# Side-chain replacements in a minibinder against signal peptidase I

Signal peptidase I is the bacterial enzyme that removes signal peptides from exported proteins. The target here comes from Sphingomonas glacialis, and the sequence may cover just one domain.

Target sequence: MALSHGARIGRTFYIPSQSMLPTLEVNDRLAPLRFRATELRRGVVVVFKTQGEIRAARIAAIGGDTIEMQNGVVAINGKVADQRLVGIGPSFDGTASRMLEESFPGEQGSHRILDIEPGLFDSVAAVRVDAGKLFLLGDNRDRAADSRVSLQEMGVEQVRVGDVLGIVDSVYWSPTRSKIGRPIDDWDQRGVQ

Starting binder, 63 residues: MPDFDHKKVAELYRLIAENADNPEEFKEEQKKELKQIEKDYKSGKLSEEDYKNLKFAIEEFLK

The two are predicted to dock like this:
Amino acid sequence: MALSHGARIGRTFYIPSQSMLPTLEVNDRLAPLRFRATELRRGVVVVFKTQGEIRAARIAAIGGDTIEMQNGVVAINGKVADQRLVGIGPSFDGTASRMLEESFPGEQGSHRILDIEPGLFDSVAAVRVDAGKLFLLGDNRDRAADSRVSLQEMGVEQVRVGDVLGIVDSVYWSPTRSKIGRPIDDWDQRGVQ
Amino acid sequence: MPDFDHKKVAELYRLIAENADNPEEFKEEQKKELKQIEKDYKSGKLSEEDYKNLKFAIEEFLK
Repeated sequence: MALSHGARIGRTFYIPSQSMLPTLEVNDRLAPLRFRATELRRGVVVVFKTQGEIRAARIAAIGGDTIEMQNGVVAINGKVADQRLVGIGPSFDGTASRMLEESFPGEQGSHRILDIEPGLFDSVAAVRVDAGKLFLLGDNRDRAADSRVSLQEMGVEQVRVGDVLGIVDSVYWSPTRSKIGRPIDDWDQRGVQ
Repeated sequence: MPDFDHKKVAELYRLIAENADNPEEFKEEQKKELKQIEKDYKSGKLSEEDYKNLKFAIEEFLK
């Protein structure tokens, strides 16, 4: 955790679901950081309010972007996100997931996602993100009810910047000891050197 | 004695408190957390190892 003197932390939270695997796992403890609106960029993980609940998800697209997905591959403003297979993830209902390293257009660095099997949310028709809103994705792509899903179906649609509670840079406690205090996307073997 | 991870975790709790808008609120939430993690352990939502490690971190912070 890269806290400095003068940083401000509001509330703390814990993760109750698998929607952000492999990045955040059940029981991870978060202390989201205060932010300026300009820090809400593609690839940033946020904690936000939606319909009286608090959730975590990753920013895929920001206001003014057009986002679409084909076969689980994101494209933003016509530019295709990079994805490469990096390993086998945890199993869900007896099916092993694929772990992919993904980088959105313009993202500083990369993050990891899980892809289990073709599903309803692998293809998303192009949508324009409203000014002042965010299009969010869970890292467990086939098990996240995120911006791809209507509010009535327990998704979140586009989320207002004003509903973001903070940026997640690390966890202060985790069942996975090696994650504690490290940046959430530090998979450490990436770009060795 | 606990290994490197326990000391690192205790330091993180102190850093959170030092940078929190309301350090006393964070402290009170950790007291509530102790009760909740015991419930989670007894119900099977939290493993014995995870319960012990989390409990240790919180209690070290609250000393």

The site consists mostly of target loops. It offers nonpolar surface at Ile9, Ala31, Tyr172, Trp173 and Ile180, a small polar side chain at Thr12, and positive charges at Arg29, Arg34 and Arg177. The binder meets it with three helices and the loop after helix 1.

All structures and binding effects described here are predicted by computation rather than measured in a laboratory. Each round makes one or more replacements in the running best, which is initially the starting binder.

## Round 1: Asn53Leu

Following Asn53Leu, the complex shows impaired predicted binding. Asn53, in binder helix 3, only grazes target Trp173 and Arg177, whereas leucine rests against both. However, binder Asp50 loses its contact with target Pro175. That loss may offset the added packing, and the starting binder remains the running best.

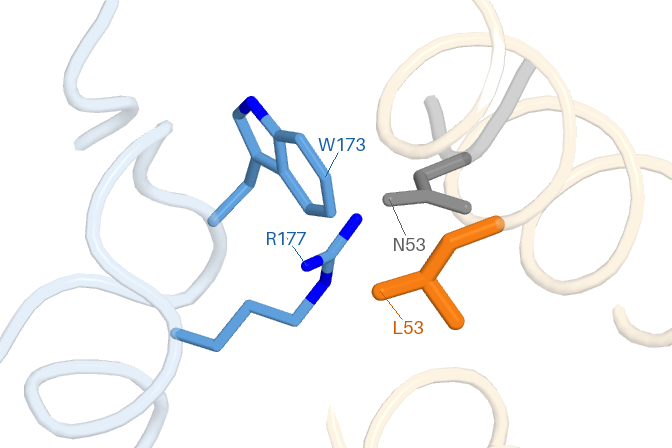
Asn53Leu beside target Trp173 and Arg177, with the old side chain in gray, the new one in orange and target residues in blue. Throughout, dashed lines are the polar contacts of just the one model drawn; the text goes by what most predictions agree on, which may be fewer bonds.

## Round 2: Asp3Gln+Ile16Val

With Asp3Gln+Ile16Val, the binder is predicted to underperform the running best by a wide margin. Both positions are in helix 1, where Asp3 brushes target Arg177 and Ile16 nestles among target Ile9, Ala31 and Tyr172. The variant cannot be placed reliably on the target. Valine is one carbon smaller and may underfill that nonpolar patch, though the removal of Asp3's charge could also contribute.

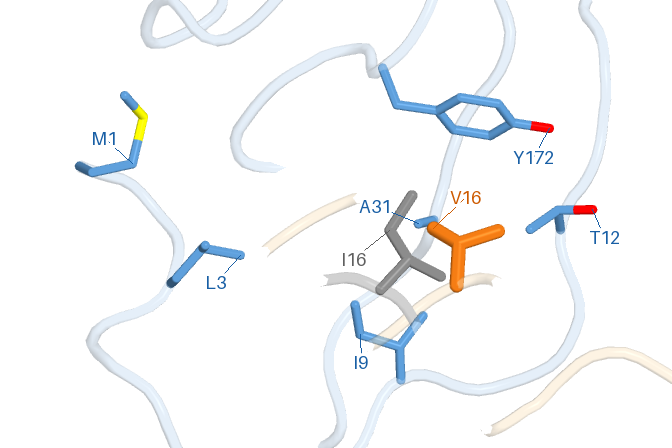
Ile16Val among target residues including Ile9, Ala31 and Tyr172.

## Round 3: Ala20Ile+Asn53Leu

After Ala20Ile+Asn53Leu, the binder is expected to hold the target more tightly than the running best does. Ala20, in the binder's loop, hardly reaches target Ile9, while isoleucine lies against both Ile9 and Arg11. Binder Leu53 again meets target Trp173 and Arg177, and binder Asp50 again loses target Pro175. Binder Leu54 also gains a contact with target Arg29.

Since Asn53Leu alone is unfavorable, the gain points to Ile20, probably because it buries more nonpolar surface. Both replacements are carried forward.

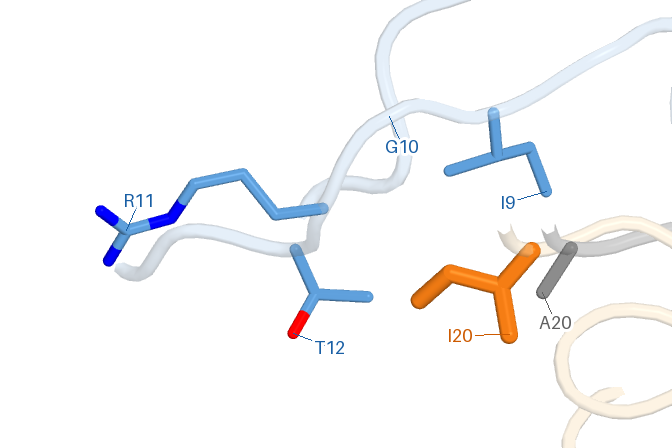
Ala20Ile alongside target Ile9, Gly10, Arg11 and Thr12.

## Round 4: Tyr13Met+Asn19Pro

Carrying Tyr13Met+Asn19Pro, the binder is predicted to attach far less firmly. In helix 1 of the running best, Tyr13 leans on target Tyr172, while Asn19 touches target Gly6 and Ile9 and shares a backbone hydrogen bond with Ile9. No dependable bound arrangement emerges for the variant. Methionine removes an aromatic ring, and proline restricts the backbone and lacks an amide hydrogen, so either could be responsible.

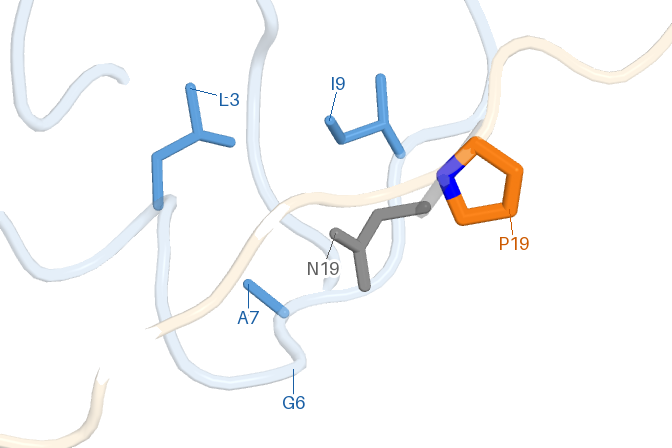
Asn19Pro near target Leu3, Gly6, Ala7 and Ile9, with the variant laid onto the earlier design's pose.

## Round 5: Phe26Leu

The Phe26Leu variant's computed affinity falls sharply. Phe26, in binder helix 2, sits against target Thr12, and with leucine the binder's position on the target becomes uncertain. Leucine is also hydrophobic, which suggests that the size or flat shape of the ring matters, either for covering Thr12 or for supporting the binder's own fold.

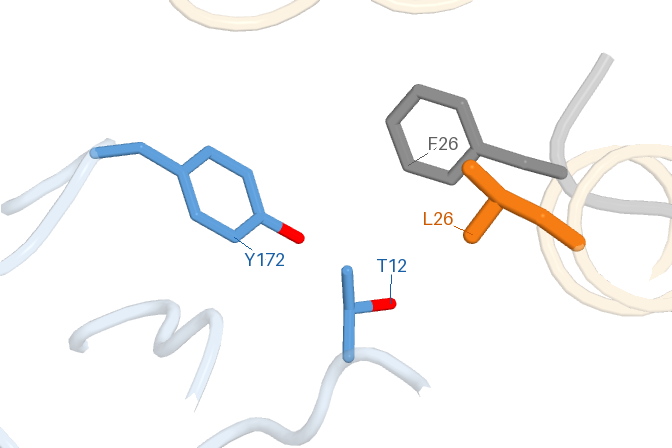
Phe26Leu with target Thr12 and Tyr172.

## Round 6: Leu12Ile+Asn19His

Following Leu12Ile+Asn19His, modelled binding is weaker. In binder helix 1, Leu12 contacts target Tyr172 and Gly181; isoleucine keeps Tyr172 but trades Gly181 for Met1. His19 preserves the packing and backbone bond with target Ile9, touches target Leu3 instead of Gly6, and adds a hydrogen bond from its backbone to target Arg8. Binder Leu54 loses target Arg29. The new contacts apparently do not repay the losses, but the cost cannot be assigned to either replacement.

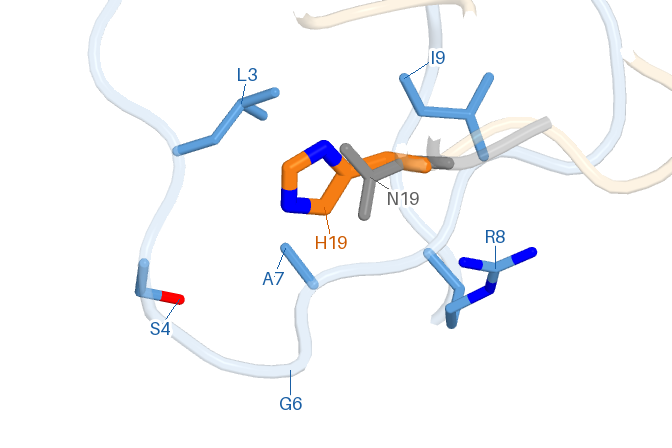
Asn19His with nearby target residues including Leu3, Arg8 and Ile9.

## Round 7: Phe26Ile+Glu49Trp

With Phe26Ile+Glu49Trp, the binder falls far short of the running best in predicted binding. Beforehand, binder Phe26 covers target Thr12, and Glu49 in helix 3 lightly touches target Arg177. The variant yields no trustworthy complex. Losing the ring at position 26 may be enough, as in round 5, although exchanging an acid for a bulky tryptophan near an arginine could add to the harm.

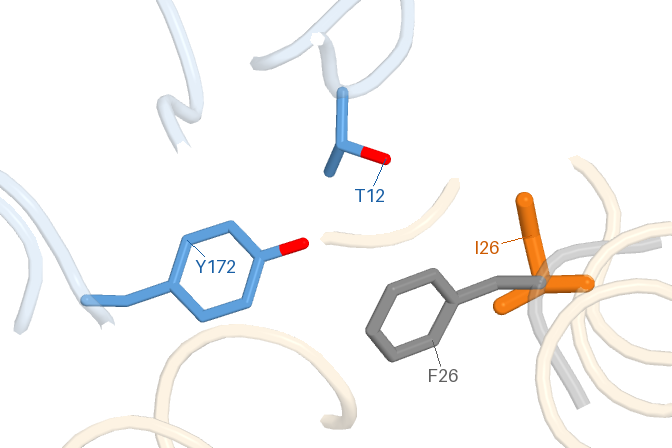
Phe26Ile near target Thr12 and Tyr172, with the variant superimposed on the earlier design's pose.

## Round 8: Leu15Lys+Leu54Met

After Leu15Lys+Leu54Met, the binder is expected to hold the target more loosely than the running best does. Position 15, in helix 1, makes no lasting target contact as either residue. Leu54, in helix 3, rests on target Arg29 and Trp173, and methionine keeps neither contact. Binder Lys8 also loses its hydrogen bond to the target Ile180 backbone, and binder Asp50 leaves target Trp173. The more flexible methionine may seat helix 3 less well, but an indirect effect of Lys15 remains possible.

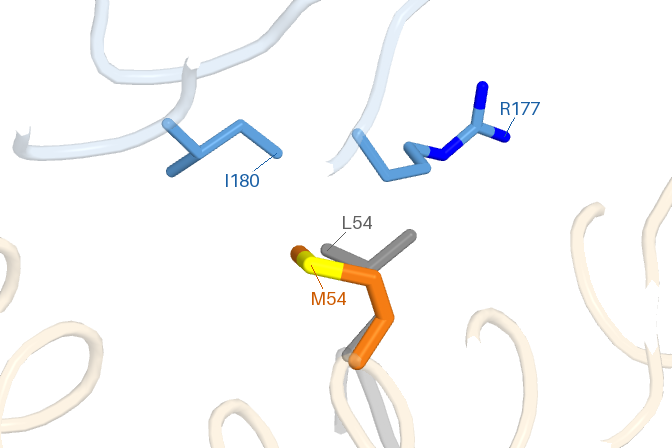
Leu54Met with target Arg177 and Ile180, the old binder laid onto the new pose.

## Round 9: Val9Ile+Ile16Tyr

Carrying Val9Ile+Ile16Tyr, the binder is predicted to attach much less firmly. Both replacements enlarge helix 1 side chains that already touch the target: Val9 at target Ile180, and Ile16 at target Ile9, Ala31 and Tyr172. The variant's placement is too uncertain to give new contacts. Tyrosine may be too large or too polar for the space around position 16, although its effect is not isolated.

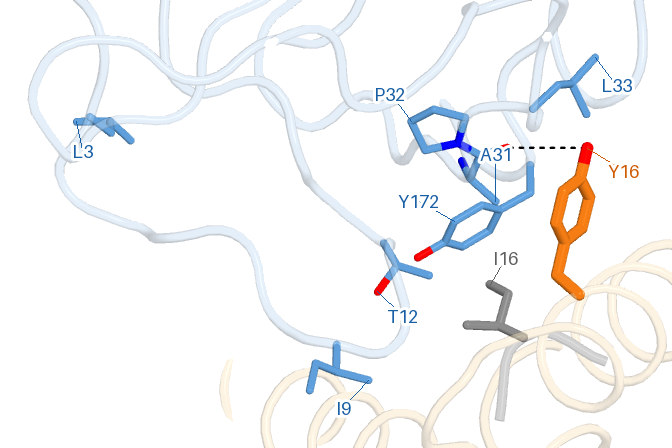
Ile16Tyr among target residues including Ile9, Thr12, Ala31 and Tyr172.

## Round 10: Ile20Leu

The Ile20Leu variant's predicted affinity drops steeply. In the binder's loop, leucine touches target Ile9 and Arg11 just as isoleucine does, so the contacts do not explain the result. One possibility is that isoleucine's branch next to the backbone gives a closer fit or a steadier loop.

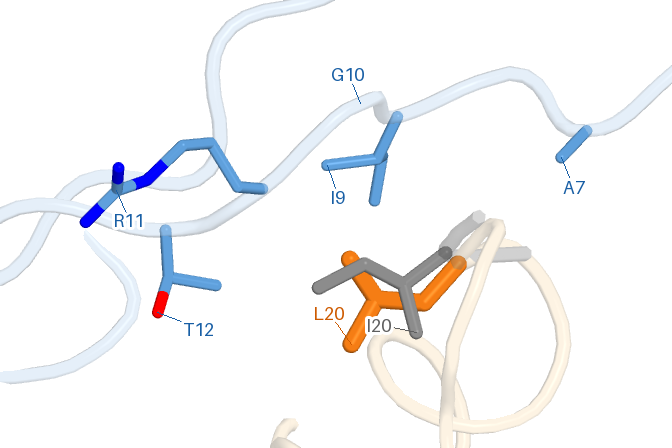
Ile20Leu beside target residues including Ile9, Gly10 and Arg11.

## Round 11: Ile20Thr+Glu33Ser

Following Ile20Thr+Glu33Ser, the complex shows severely impaired predicted binding. Threonine gives up the loop's packing against target Ile9 and Arg11 for hydrogen bonds with target Arg8 and the Gly10 backbone. In binder helix 2, Glu33's packing and salt bridge with target Arg29 give way to a serine hydrogen bond. Binder Lys8 loses its bond to target Ile180, and binder Asp50 and Leu53 both leave target Trp173. The new hydrogen bonds, which must compete with water, seem a poor exchange for nonpolar burial and charge pairing.

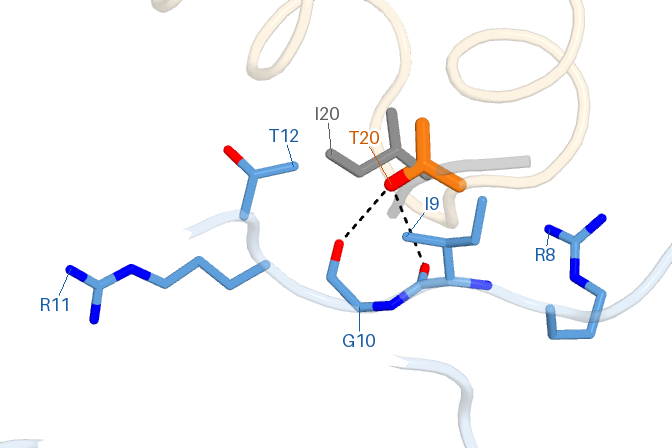
Ile20Thr along the target stretch from Arg8 to Thr12.

## Round 12: Leu12Val

With Leu12Val, the binder's computed binding lies far below that of the running best. The shorter helix 1 side chain still reaches target Tyr172 but no longer Gly181. Binder Ile16 picks up target Met1, while binder Asp50 and Leu54 lose target Trp173 and Arg29, respectively. Like the isoleucine of round 6, valine branches next to the backbone and suits a helix less well than leucine, which may shift how the whole binder sits.

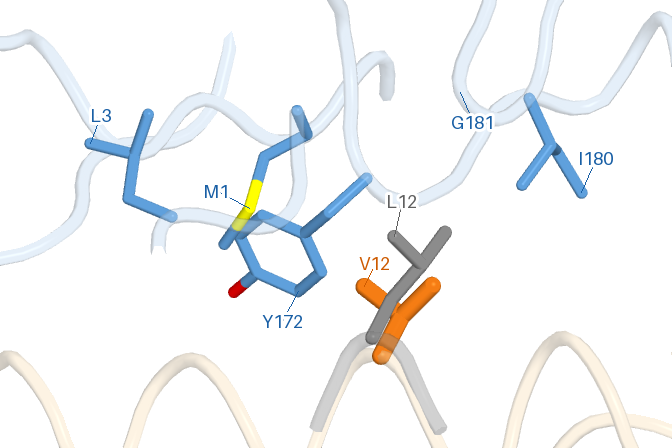
Leu12Val with target residues including Tyr172, Ile180 and Gly181.

## Round 13: Val9Ala+Leu15Phe

After Val9Ala+Leu15Phe, the binder's modelled grip is looser than that of the running best. In helix 1, alanine keeps only a trace of Val9's contact with target Ile180, while Phe15 reaches target Leu3 from a previously unengaged position. Binder Lys8, Leu53 and Leu54 lose their respective contacts with target Ile180, Trp173 and Arg29. The added contact near the target's N-terminus appears too little to compensate.

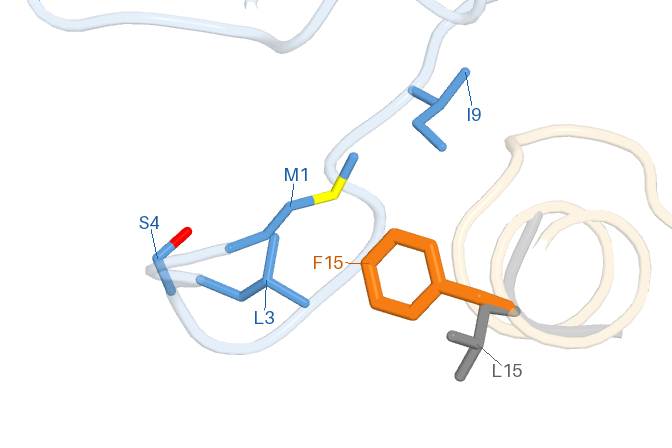
Leu15Phe near target Met1, Leu3, Ser4 and Ile9.

## Round 14: Tyr13Asn

Carrying Tyr13Asn, the binder is expected to attach far less firmly. Tyr13, in helix 1, lies against target Tyr172, which the small, polar asparagine scarcely reaches. With no other replacement involved, the likely cause is lost aromatic packing, perhaps compounded by asparagine's weak tendency to form helices.

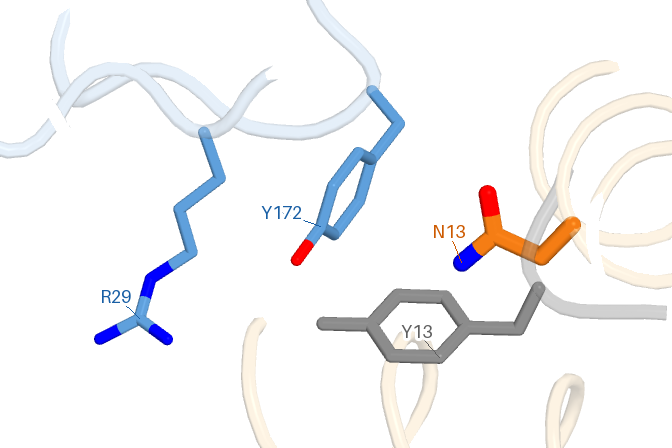
Tyr13Asn with target Arg29 and Tyr172.

## Round 15: Phe4Lys+Phe26Trp

The Phe4Lys+Phe26Trp variant's predicted affinity increases. In helix 2, Trp26 keeps phenylalanine's packing against target Thr12 and adds a hydrogen bond to it. An indole offers both a flat face and an NH donor, a plausible match for the partly polar threonine. Position 4, in helix 1, has no stable target contact before or after, but neighboring binder Asp5 gains a salt bridge with target Arg177. Either replacement may contribute, and both join the running best.

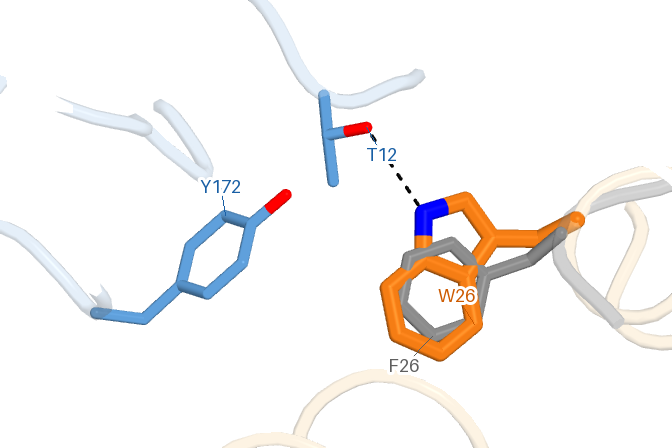
Phe26Trp beside target Thr12 and Tyr172.

## Round 16: Asp21Asn+Glu33Gln

Following Asp21Asn+Glu33Gln, the complex shows weaker computed binding. In the binder's loop, Asn21 keeps the backbone bond with target Ile9, loses contact with target Gly10, and has a hydrogen bond to target Arg34 in place of a salt bridge. In helix 2, Gln33 similarly trades packing and a salt bridge with target Arg29 for a hydrogen bond, while also touching and hydrogen bonding to target Tyr14. These amides are close in size to the acids they replace, so charge probably matters at one or both positions.

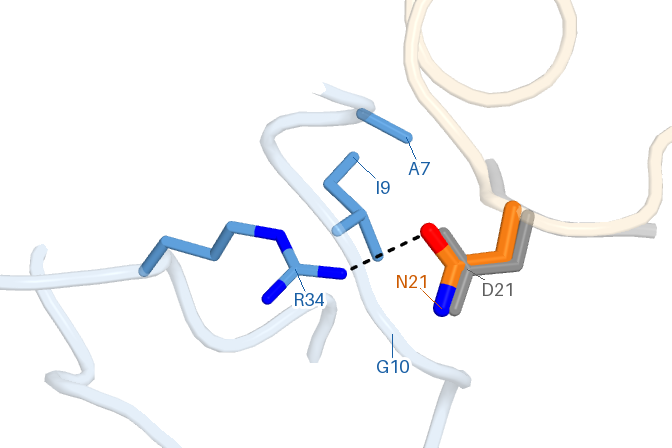
Asp21Asn with target Ala7, Ile9, Gly10 and Arg34.

## Round 17: Leu15Ala+Trp26Phe

With Leu15Ala+Trp26Phe, the binder is predicted to underperform the running best. Binder Leu15 by now touches target Leu3, and alanine gives that up. Phenylalanine at position 26 still covers target Thr12 but lacks the hydrogen bond. The result fits a useful role for the indole NH, though the shortening at position 15 could also account for it.

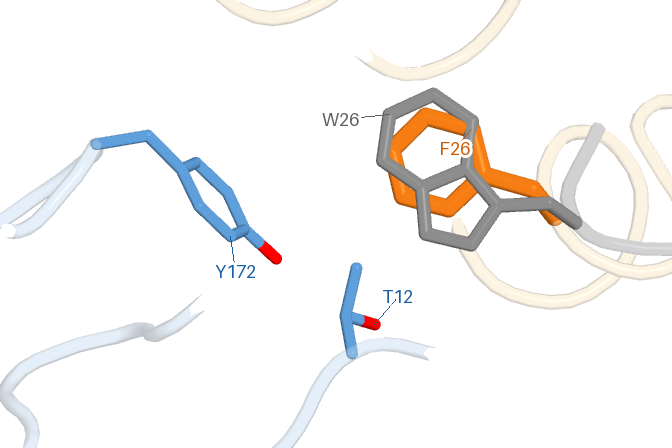
Trp26Phe next to target Thr12 and Tyr172.

## Round 18: Tyr13Trp

After Tyr13Trp, the binder is expected to hold the target more tightly than the running best does. Where tyrosine in helix 1 meets only target Tyr172, tryptophan spans both Tyr172 and Trp173. Binder Leu12 regains target Gly181, while binder Val9 leaves target Ile180. Broader aromatic packing is the likely benefit, in keeping with the loss seen for asparagine here. The replacement is kept.

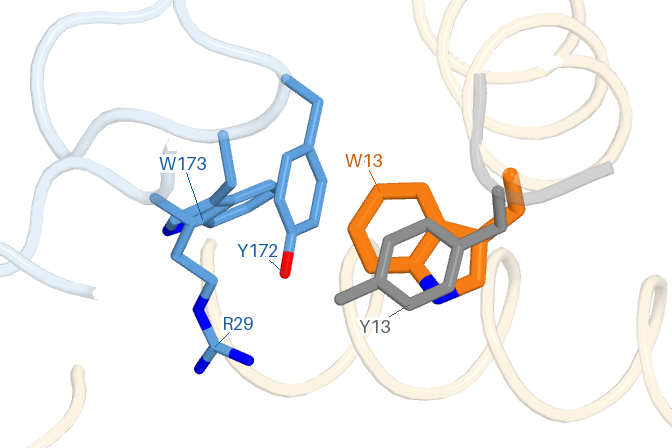
Tyr13Trp with target Arg29, Tyr172 and Trp173.

## Phe4Lys+Tyr13Trp+Ala20Ile+Phe26Trp+Asn53Leu

The best design overall combines the replacements from rounds 3, 15 and 18, and its predicted binding is far better than that of the starting binder. Its interface is modelled with confidence.

Final sequence: MPDKDHKKVAELWRLIAENIDNPEEWKEEQKKELKQIEKDYKSGKLSEEDYKLLKFAIEEFLK

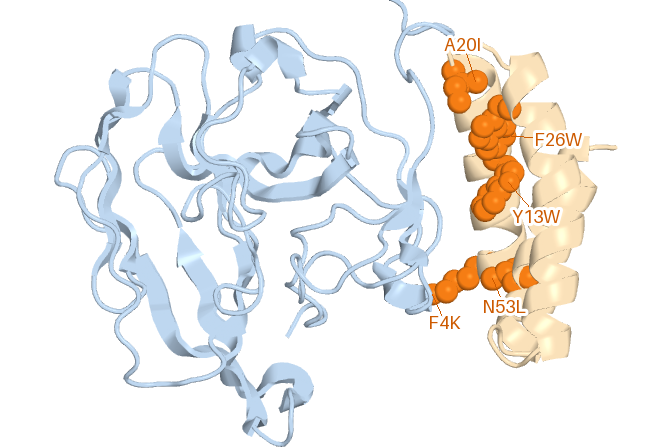
The whole final complex, with the target in pale blue, the binder in pale orange and the side chains that differ from the start as orange spheres.

## What this target wants from a binder

The predictions favor large aromatic side chains at two binder positions: tryptophan at 13, across target Tyr172 and Trp173, and tryptophan at 26, packing against and hydrogen bonding to target Thr12. They also favor particular aliphatic shapes, with isoleucine at 20 against target Ile9 and Arg11, and leucine at 12 against target Tyr172 and Gly181. Isoleucine at 16 appears suited to the patch formed by target Ile9, Ala31 and Tyr172, though that evidence comes only from paired replacements.

Around this core, the favored design pairs acids with arginines: binder Asp21 with target Arg34, binder Glu33 with target Arg29, and binder Asp5, Glu49 and Asp50 with target Arg177. The binder backbone at 19 and 21 hydrogen bonds to that of target Ile9, and binder Lys8 bonds to the backbone of target Ile180. Binder Val9, Leu53 and Leu54 help cover target Trp173, although Leu53 is unfavorable when introduced alone.

The predictions argue most clearly against removing the ring at 13 or 26, shortening Leu12, or exchanging Ile20 even for its isomer leucine. Paired replacements also caution against resizing Ile16, placing proline at 19, and neutralizing Asp21 and Glu33 together. New contacts near the target's N-terminus bring no predicted net gain in variants that lose established contacts elsewhere.